# Side-chain edits at the interface of an antibody Fv and a bacterial zinc finger protein

The target is a small bacterial CPxCG-related zinc finger protein: MHRSEAEELEQCASCGAEVAPEDRTFPISDEEVLCFACAVRRGGAFDDPHDRWSAPPDISDLVRTRP

The starting binder is an antibody Fv with a heavy chain (HC) and a light chain (LC): VH: QVQLVQSGAEVKKPGSSVKVSCKASGYTFSNAFTSWVRQAPGQGLEYLGIILPSEDFKNYNEKFKGRVTITADKSTSTAYMELSSLRSEDTAVYYCAREQGASGGGGQPDFVWGQGTMVTVSS VL: DVVMTQSPLSLPVTLGQPASISCRSSQSLVRSNGKPYLYWFQQRPGQSPRRLIYEGSNRFSGVPDRFSGSGSGTDFTLKISRVEAEDVGVYYCMQAYTLPLTFGQGTKLEIK

Backbone model:
């Protein structure tokens, strides 16, 4: 698989929304993220003063196992 | 206290558009989700879409994608829902609601309804 | 989309008797915190919906304790221990597990 054609568009693994490099996101894996809104809806809490997630969103249904 | 006050009833002709407003008070509007739900006479509840103004996040029910536009004005703490190309089957009460996510880090889940806006589409 | 199915759709009840409303989802609504993303709402005639229950079993402030919610995974129940005249209306379950938000069809509770 050639990855170069796919890297221009980052998308939320839950809702499919486009995510800019500067947007606040929650990393699911090296290749997938949640947008801020979906992370918050899943129980995430963002600590603005420290620029980090103080409570993680539930991503258990989004973790993929590839054969 | 959380309060959502919606614009008044509207009577519209088929093919036109309607824009319903939802003014929020008692919370930080830009950091909360505002959901839109409609209810046709004698029928159940149907999701239209949602907005999170602080993140410019929007999601629409695919049934209405292309006809529904949801926006917000942070300076007036007001959300808007516009439905275009109106048909008689769009006759319904349109609700906004403040939604707060699940327990954990985002506080207690919540879903507080506005009073509703009747939109009647007739020839 | 998550399908929410309520039963019964019409529920005539004698004053003072218990009532029970079932809501079933097409997939589990529970995430890793063990709590379901499930609400119950009450809509009295001519009014907007009113929040009753969050997370399947927790009452919102101001909701009488005769209302209780239970269930897990995909099967949820709203119970009213003793129905009062003011309980007349339509009851809806809603999942907030994923977008789009989806609702049950509603259960119309009437006094017979």
């Amino acid at each position: 698989m050639h990855r170069s054609e796919a890297e221009e568009l980052e998308q939320c693994a839950s809702c499919g929304a486009e995510v800019a490099p500067e947007d606040r996101t929650f990393p699911i894996s090296d290749e997938e993220v949640l947008c801020f809104a979906c992370a918050v809806r899943r129980g995430g809490a963002f600590d603005d003063p420290h620029d980090r997630w103080s409570a993680p969103p539930d991503i258990s249904d989004l973790v993929r196992t590839r054969p | 206290q959380v309060q959502l006050v919606q614009s008044g009833a509207e009577v519209k002709k088929p093919g036109s558009s309607v824009k319903v407003s939802c003014k929020a008070s008692g919370y930080t509007f830009s950091n909360a989700f505002t959901s839109w739900v409609r209810q046709a006479p004698g029928q159940g509840l149907e999701y239209l879409g949602i907005i999170l103004p602080s993140e410019d996040f929007k999601n629409y029910n695919e049934k209405f994608k292309g006809r529904v536009t949801i926006t917000a004005d942070k300076s007036t703490s007001t959300a808007y829902m516009e439905l275009s190309s109106l048909r008689s089957e769009d006759t319904a009460v349109y609700y906004c609601a403040r939604e707060q996510g699940a327990s954990g880090g985002g506080g207690q889940p919540d879903f507080v309804w506005g009073q509703g806006t009747m939109v009647t589409v007739s020839s | 989309d998550v399908v929410m199915t309520q039963s019964p759709l019409s529920l005539p009840v004698t004053l003072g008797q218990p009532a029970s409303i079932s809501c079933r989802s097409s997939q589990s609504l529970v995430r890793s915190n063990g709590k379901p993303y499930l609400y119950w709402f009450q809509q009295r005639p001519g009014q907007s919906p009113r929040r009753l229950i969050y997370e399947g079993s927790n009452r919102f402030s101001g909701v009488p304790d005769r209302f209780s919610g239970s269930g897990s995974g995909t099967d949820f129940t709203l119970k009213i221990s003793r129905v009062e005249a003011e309980d007349v209306g339509v009851y809806y379950c809603m999942q907030a597990y994923t977008l789009p938000l989806t609702f049950g069809q509603g259960t119309k509770l009437e006094i017979k």

Residues are numbered sequentially along each chain, not by an antibody scheme. The site centres on a target helix carrying A37 and R41. HC F33 rests against both, HC L52 meets A37, and HC F57 covers target C15, C35 and A37. Salt bridges join HC E99 to target R41, HC E55 to target R24, and LC R31 to target D61, while LC S32 engages target D58.

All structures and binding changes described here are computational predictions, not laboratory measurements. Each variant is compared with the working design, the best one up to that point.

## 1. LC Y37F

With LC Y37F, predicted affinity decreases. This CDR-L1 tyrosine only grazes target R41, R42 and G43, yet without its hydroxyl the Fv cannot be placed reliably. A polar group may suit this arginine-rich edge.

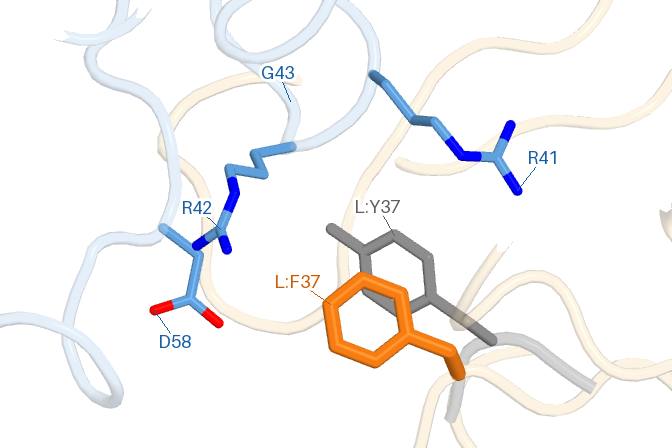
LC Y37F near target R41, R42, G43 and D58, with the old side chain gray, the new one orange and target residues blue. Dashes in these pictures mark polar contacts in a single prediction; the text counts only contacts that most of the models share.

## 2. HC A102T / LC R31E

The predicted effect of HC A102T / LC R31E is strongly negative. HC A102 only brushes target G43, whereas LC R31 pairs with target D61 and lies against R42 and D58. Glutamate could repel both aspartates, but the new pose is uncertain and neither edit is isolated.

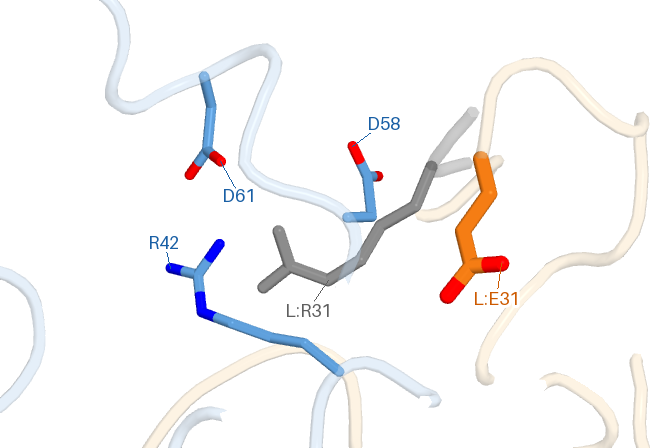
LC R31E, overlaid on the earlier pose, with target R42, D58 and D61.

## 3. LC Y97L

Predicted affinity decreases sharply with LC Y97L. The CDR-L3 tyrosine makes only glancing contact with target D61, and the leucine variant has no dependable pose. So light a contact does not explain so large a loss.

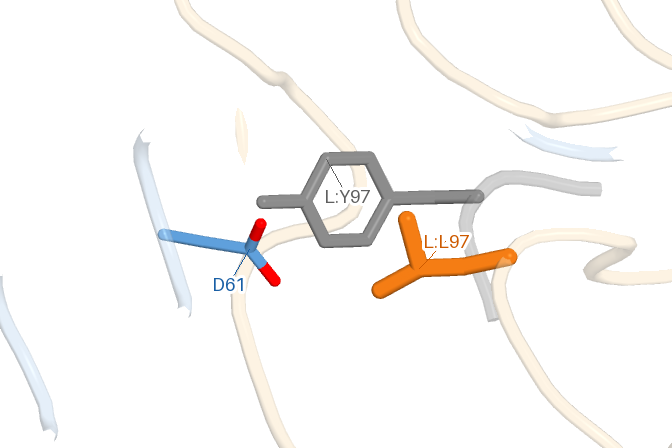
LC Y97L beside target D61.

## 4. LC S32T/L101H

LC S32T/L101H has a strongly negative predicted effect. LC S32 sits against target D58, sharing a backbone hydrogen bond, and LC L101 skims target R41. Threonine's extra methyl or histidine's polar ring might fit poorly, but no reliable model distinguishes these possibilities.

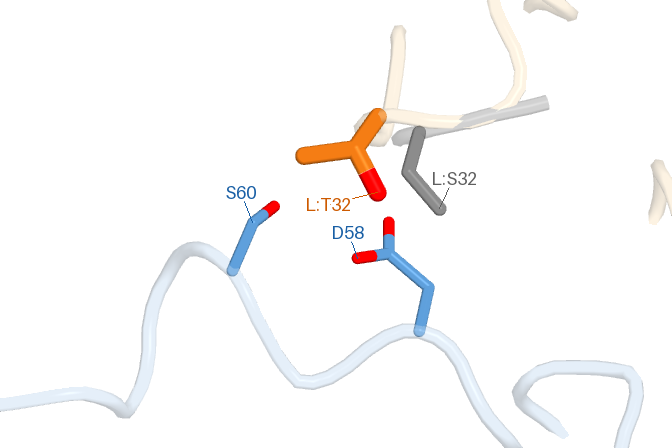
LC S32T, overlaid on the earlier pose, with target D58 and S60.

## 5. HC E55D

For HC E55D, predicted affinity decreases. The CDR-H2 glutamate forms a salt bridge with target R24 and leans on F36. Aspartate keeps the charge but is one methylene shorter, so reach probably matters, although its own contacts are unresolved.

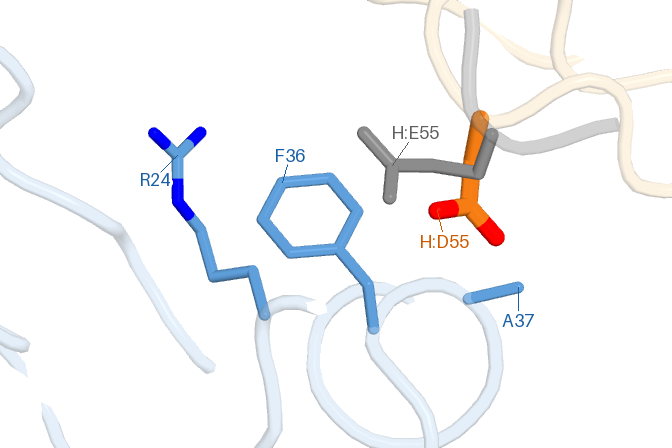
HC E55D with target R24, F36 and A37.

## 6. HC A102Y

With HC A102Y, predicted affinity increases, and this variant becomes the working design. The CDR-H3 alanine grazes target G43, while tyrosine lightly touches V40 and R41. The ring may cover more of the helix, though such faint contacts explain little.

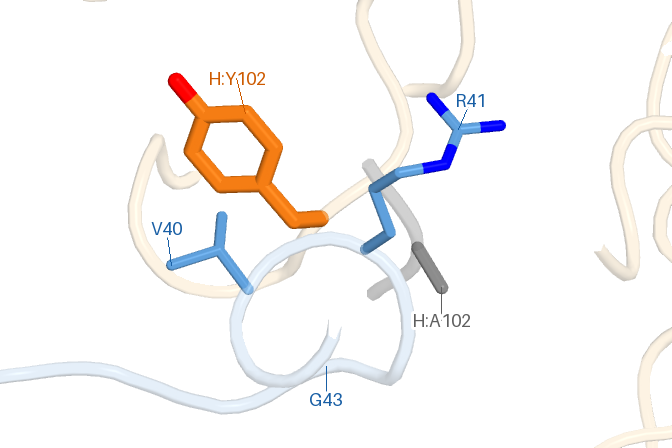
HC A102Y with target V40, R41 and G43.

## 7. HC E55Q / LC A96W

The predicted effect of HC E55Q / LC A96W is strongly negative. Glutamine removes the charge that pairs with target R24, and tryptophan adds bulk where LC A96 just reaches target R41. Either could be responsible, and the resulting complex is poorly defined.

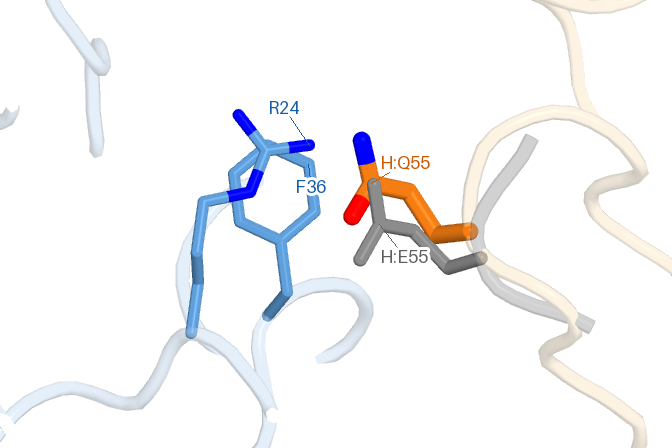
HC E55Q, overlaid on the earlier pose, with target R24 and F36.

## 8. HC F57Y

HC F57Y leaves predicted affinity essentially unchanged and is not carried forward. Both rings cover target C15, C35 and A37, suggesting that this CDR-H2 position has room for a hydroxyl. A backbone hydrogen bond appears between LC A96 and target R41, without net benefit.

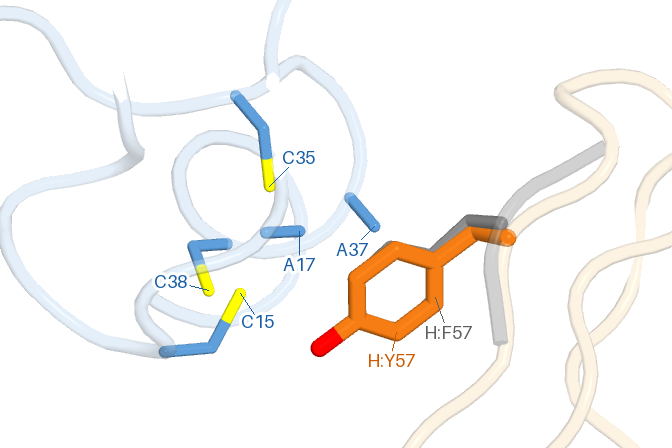
HC F57Y with target C15, C35 and A37.

## 9. LC Y97K

Predicted affinity decreases steeply with LC Y97K. Lysine might in principle pair with target D61, which the tyrosine brushes, but no trustworthy pose emerges. Since leucine also fares badly, the ring may help support CDR-L3.

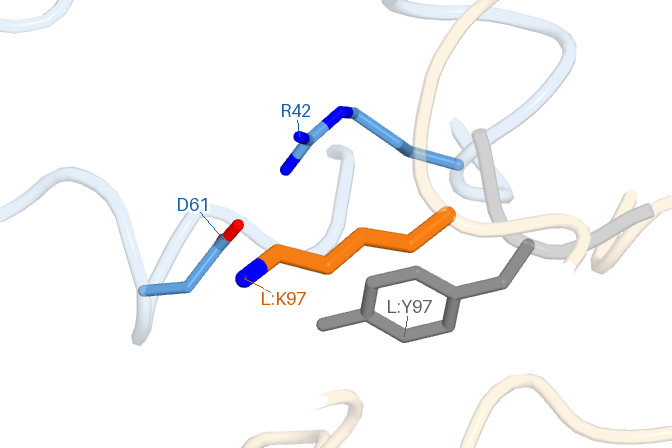
LC Y97K with target R42 and D61.

## 10. HC F33K / LC Y97F

HC F33K / LC Y97F has a large negative predicted effect. In CDR-H1, a ring lying against target A37 and R41 gives way to a positive charge that could repel the arginine. LC Y97 also loses its hydroxyl near target D61. The pose is unresolved, and the two contributions cannot be separated.

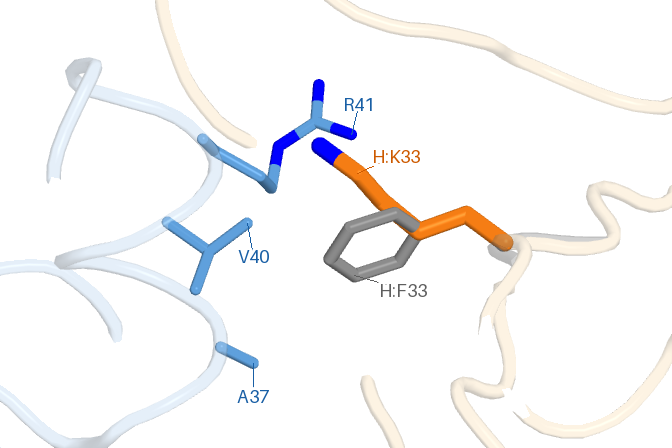
HC F33K, overlaid on the earlier pose, with target A37, V40 and R41.

## 11. HC D56N/E99D

The predicted effect of HC D56N/E99D is positive, and both edits join HC A102Y in the working design. HC position 56 has no consistent target contact before or after, while HC D99 retains the salt bridge to target R41. The shorter acid may hold that arginine more snugly, or removing a charge may benefit CDR-H2; neither edit can be credited alone.

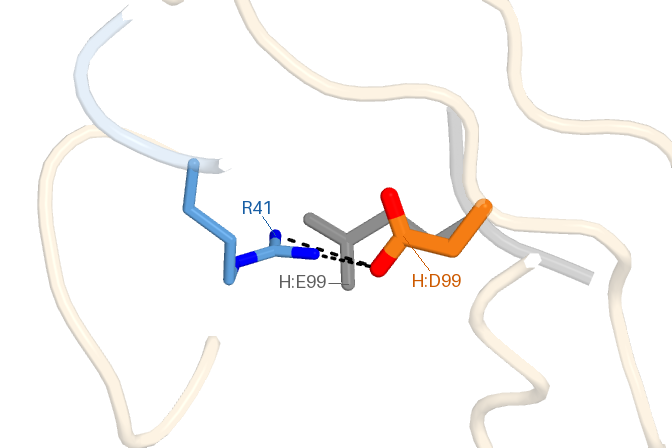
HC E99D beside target R41.

## 12. HC Y102A

With HC Y102A, predicted affinity increases, so alanine returns to the working design. The tyrosine, by now resting on target G43, is replaced by a methyl that skims F36 and V40. A backbone hydrogen bond between HC G104 and target G43 disappears, as does LC L99 packing against target R41. These losses do not explain the gain. Because the opposite edit is favourable in variant 6, the preference here appears to depend on HC D56N/E99D.

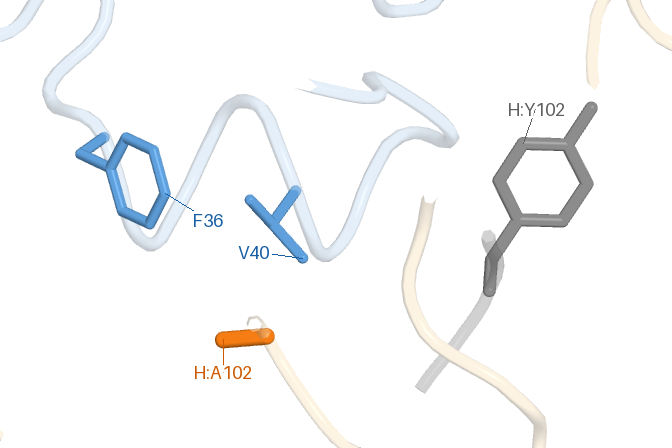
HC Y102A with target F36 and V40, the old binder overlaid on the new pose.

## 13. HC F57E/Q100G

Predicted affinity decreases greatly with HC F57E/Q100G. An acid replaces the ring covering target C15, C35 and A37, and glycine removes a side chain that rests on target R41. The Fv no longer docks convincingly, perhaps because of charge on a nonpolar patch, a looser CDR-H3, or both.

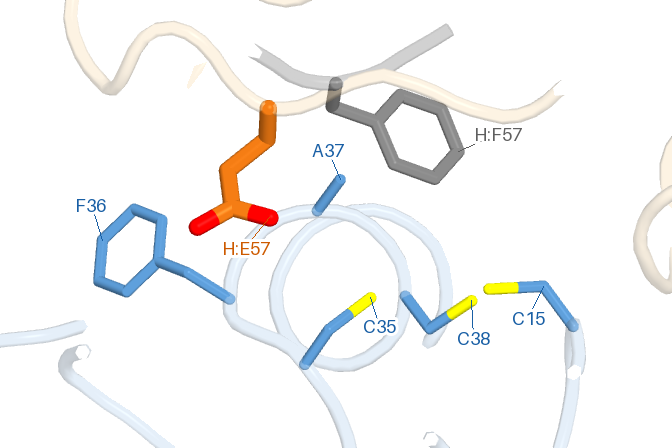
HC F57E with target C15, C35, F36 and A37.

## 14. LC N33L

For LC N33L, the predicted effect is strongly negative. Asparagine grazes target G43, whereas leucine finds no lasting partner. LC L99 regains contact with target R41, but target D58 loses both its current salt bridge to LC R31 and its packing against LC S32. The asparagine may therefore help position its CDR-L1 neighbours.

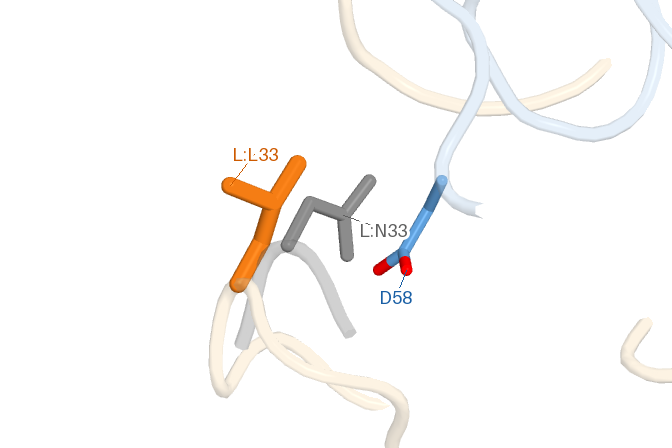
LC N33L with target D58, the old binder overlaid on the new pose.

## 15. HC F33D / LC S32H

HC F33D / LC S32H brings a large decrease in predicted affinity. Aspartate cannot reproduce the ring's packing against target A37 and R41, and histidine may be too bulky where serine meets target D58. With paired edits and no reliable pose, the cause stays open.

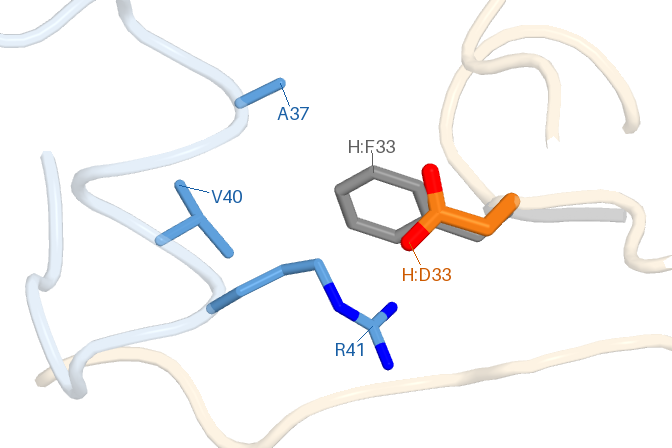
HC F33D, overlaid on the earlier pose, with target A37, V40 and R41.

## 16. HC F57A

The predicted effect of HC F57A is strongly negative. Alanine meets target F36 and A37 but leaves C15 and C35, and the pose shifts. HC F33 gains target V40 and HC I50 gains R41, but HC L52 loses A37, LC S32 loses its packing against D58, and HC E55 approaches the like-charged D48. Given that tyrosine is tolerated, an aromatic ring here probably anchors the Fv's orientation.

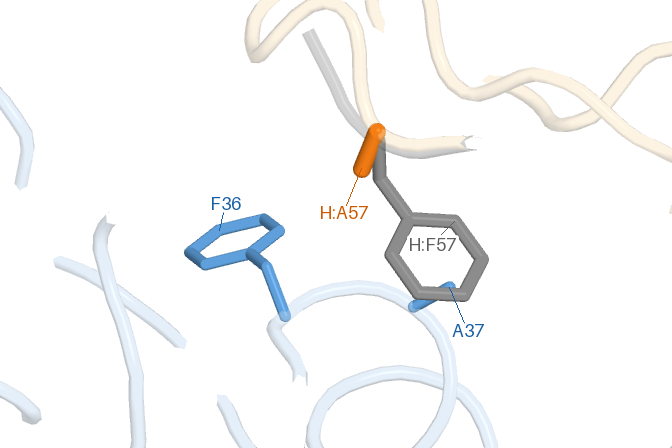
HC F57A with target F36 and A37, the old binder overlaid on the new pose.

## 17. HC F33E

With HC F33E, predicted affinity decreases sharply. Although glutamate could in principle pair with target R41, the variant cannot be positioned with confidence. Packing across target A37 and R41 seems to matter more than charge, consistent with the lysine and aspartate variants.

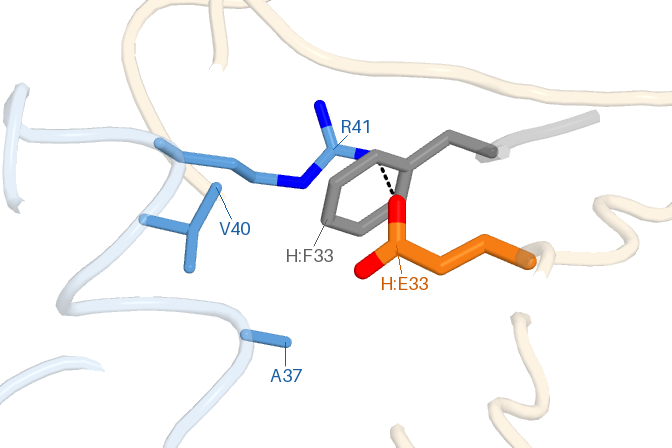
HC F33E with target A37, V40 and R41.

## The final design and the target's preferences

The best design overall is variant 12: VH: QVQLVQSGAEVKKPGSSVKVSCKASGYTFSNAFTSWVRQAPGQGLEYLGIILPSENFKNYNEKFKGRVTITADKSTSTAYMELSSLRSEDTAVYYCARDQGASGGGGQPDFVWGQGTMVTVSS VL: DVVMTQSPLSLPVTLGQPASISCRSSQSLVRSNGKPYLYWFQQRPGQSPRRLIYEGSNRFSGVPDRFSGSGSGTDFTLKISRVEAEDVGVYYCMQAYTLPLTFGQGTKLEIK

It differs from the start only by HC D56N/E99D, yet its predicted affinity is much higher. Its interface is modelled with moderate confidence.

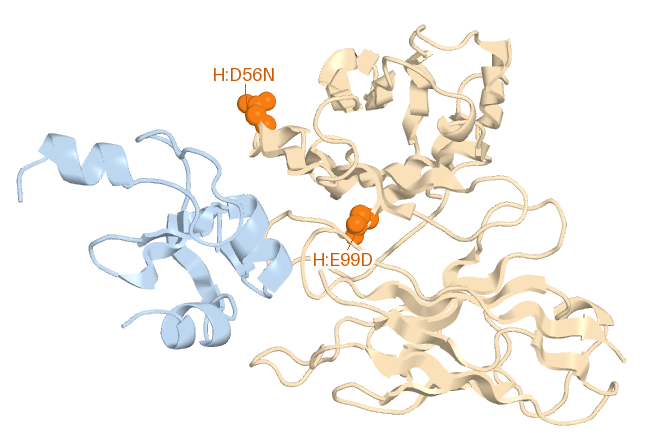
The final complex, with the target pale blue, the binder pale orange and the HC D56N/E99D side chains as orange spheres.

The predictions favour aromatic and nonpolar packing around target A37: phenylalanine at HC 33, leucine at HC 52, and phenylalanine or tyrosine at HC 57, extending over target C15 and C35. Acids flank this core, with glutamate at HC 55 reaching target R24 and aspartate at HC 99, assessed only alongside HC N56, pairing with R41. HC Q100 also rests on R41, and HC G105 forms a backbone hydrogen bond with target F46. LC R31 and S32 offer target D58 a positive charge and a small polar partner.

The predictions also favour retaining LC N33, Y37 and Y97, despite their light contacts. They disfavour charge at HC 33, loss of the ring at HC 57, a shorter acid at HC 55, and edits that loosen the hold of CDR-L1 on target D58.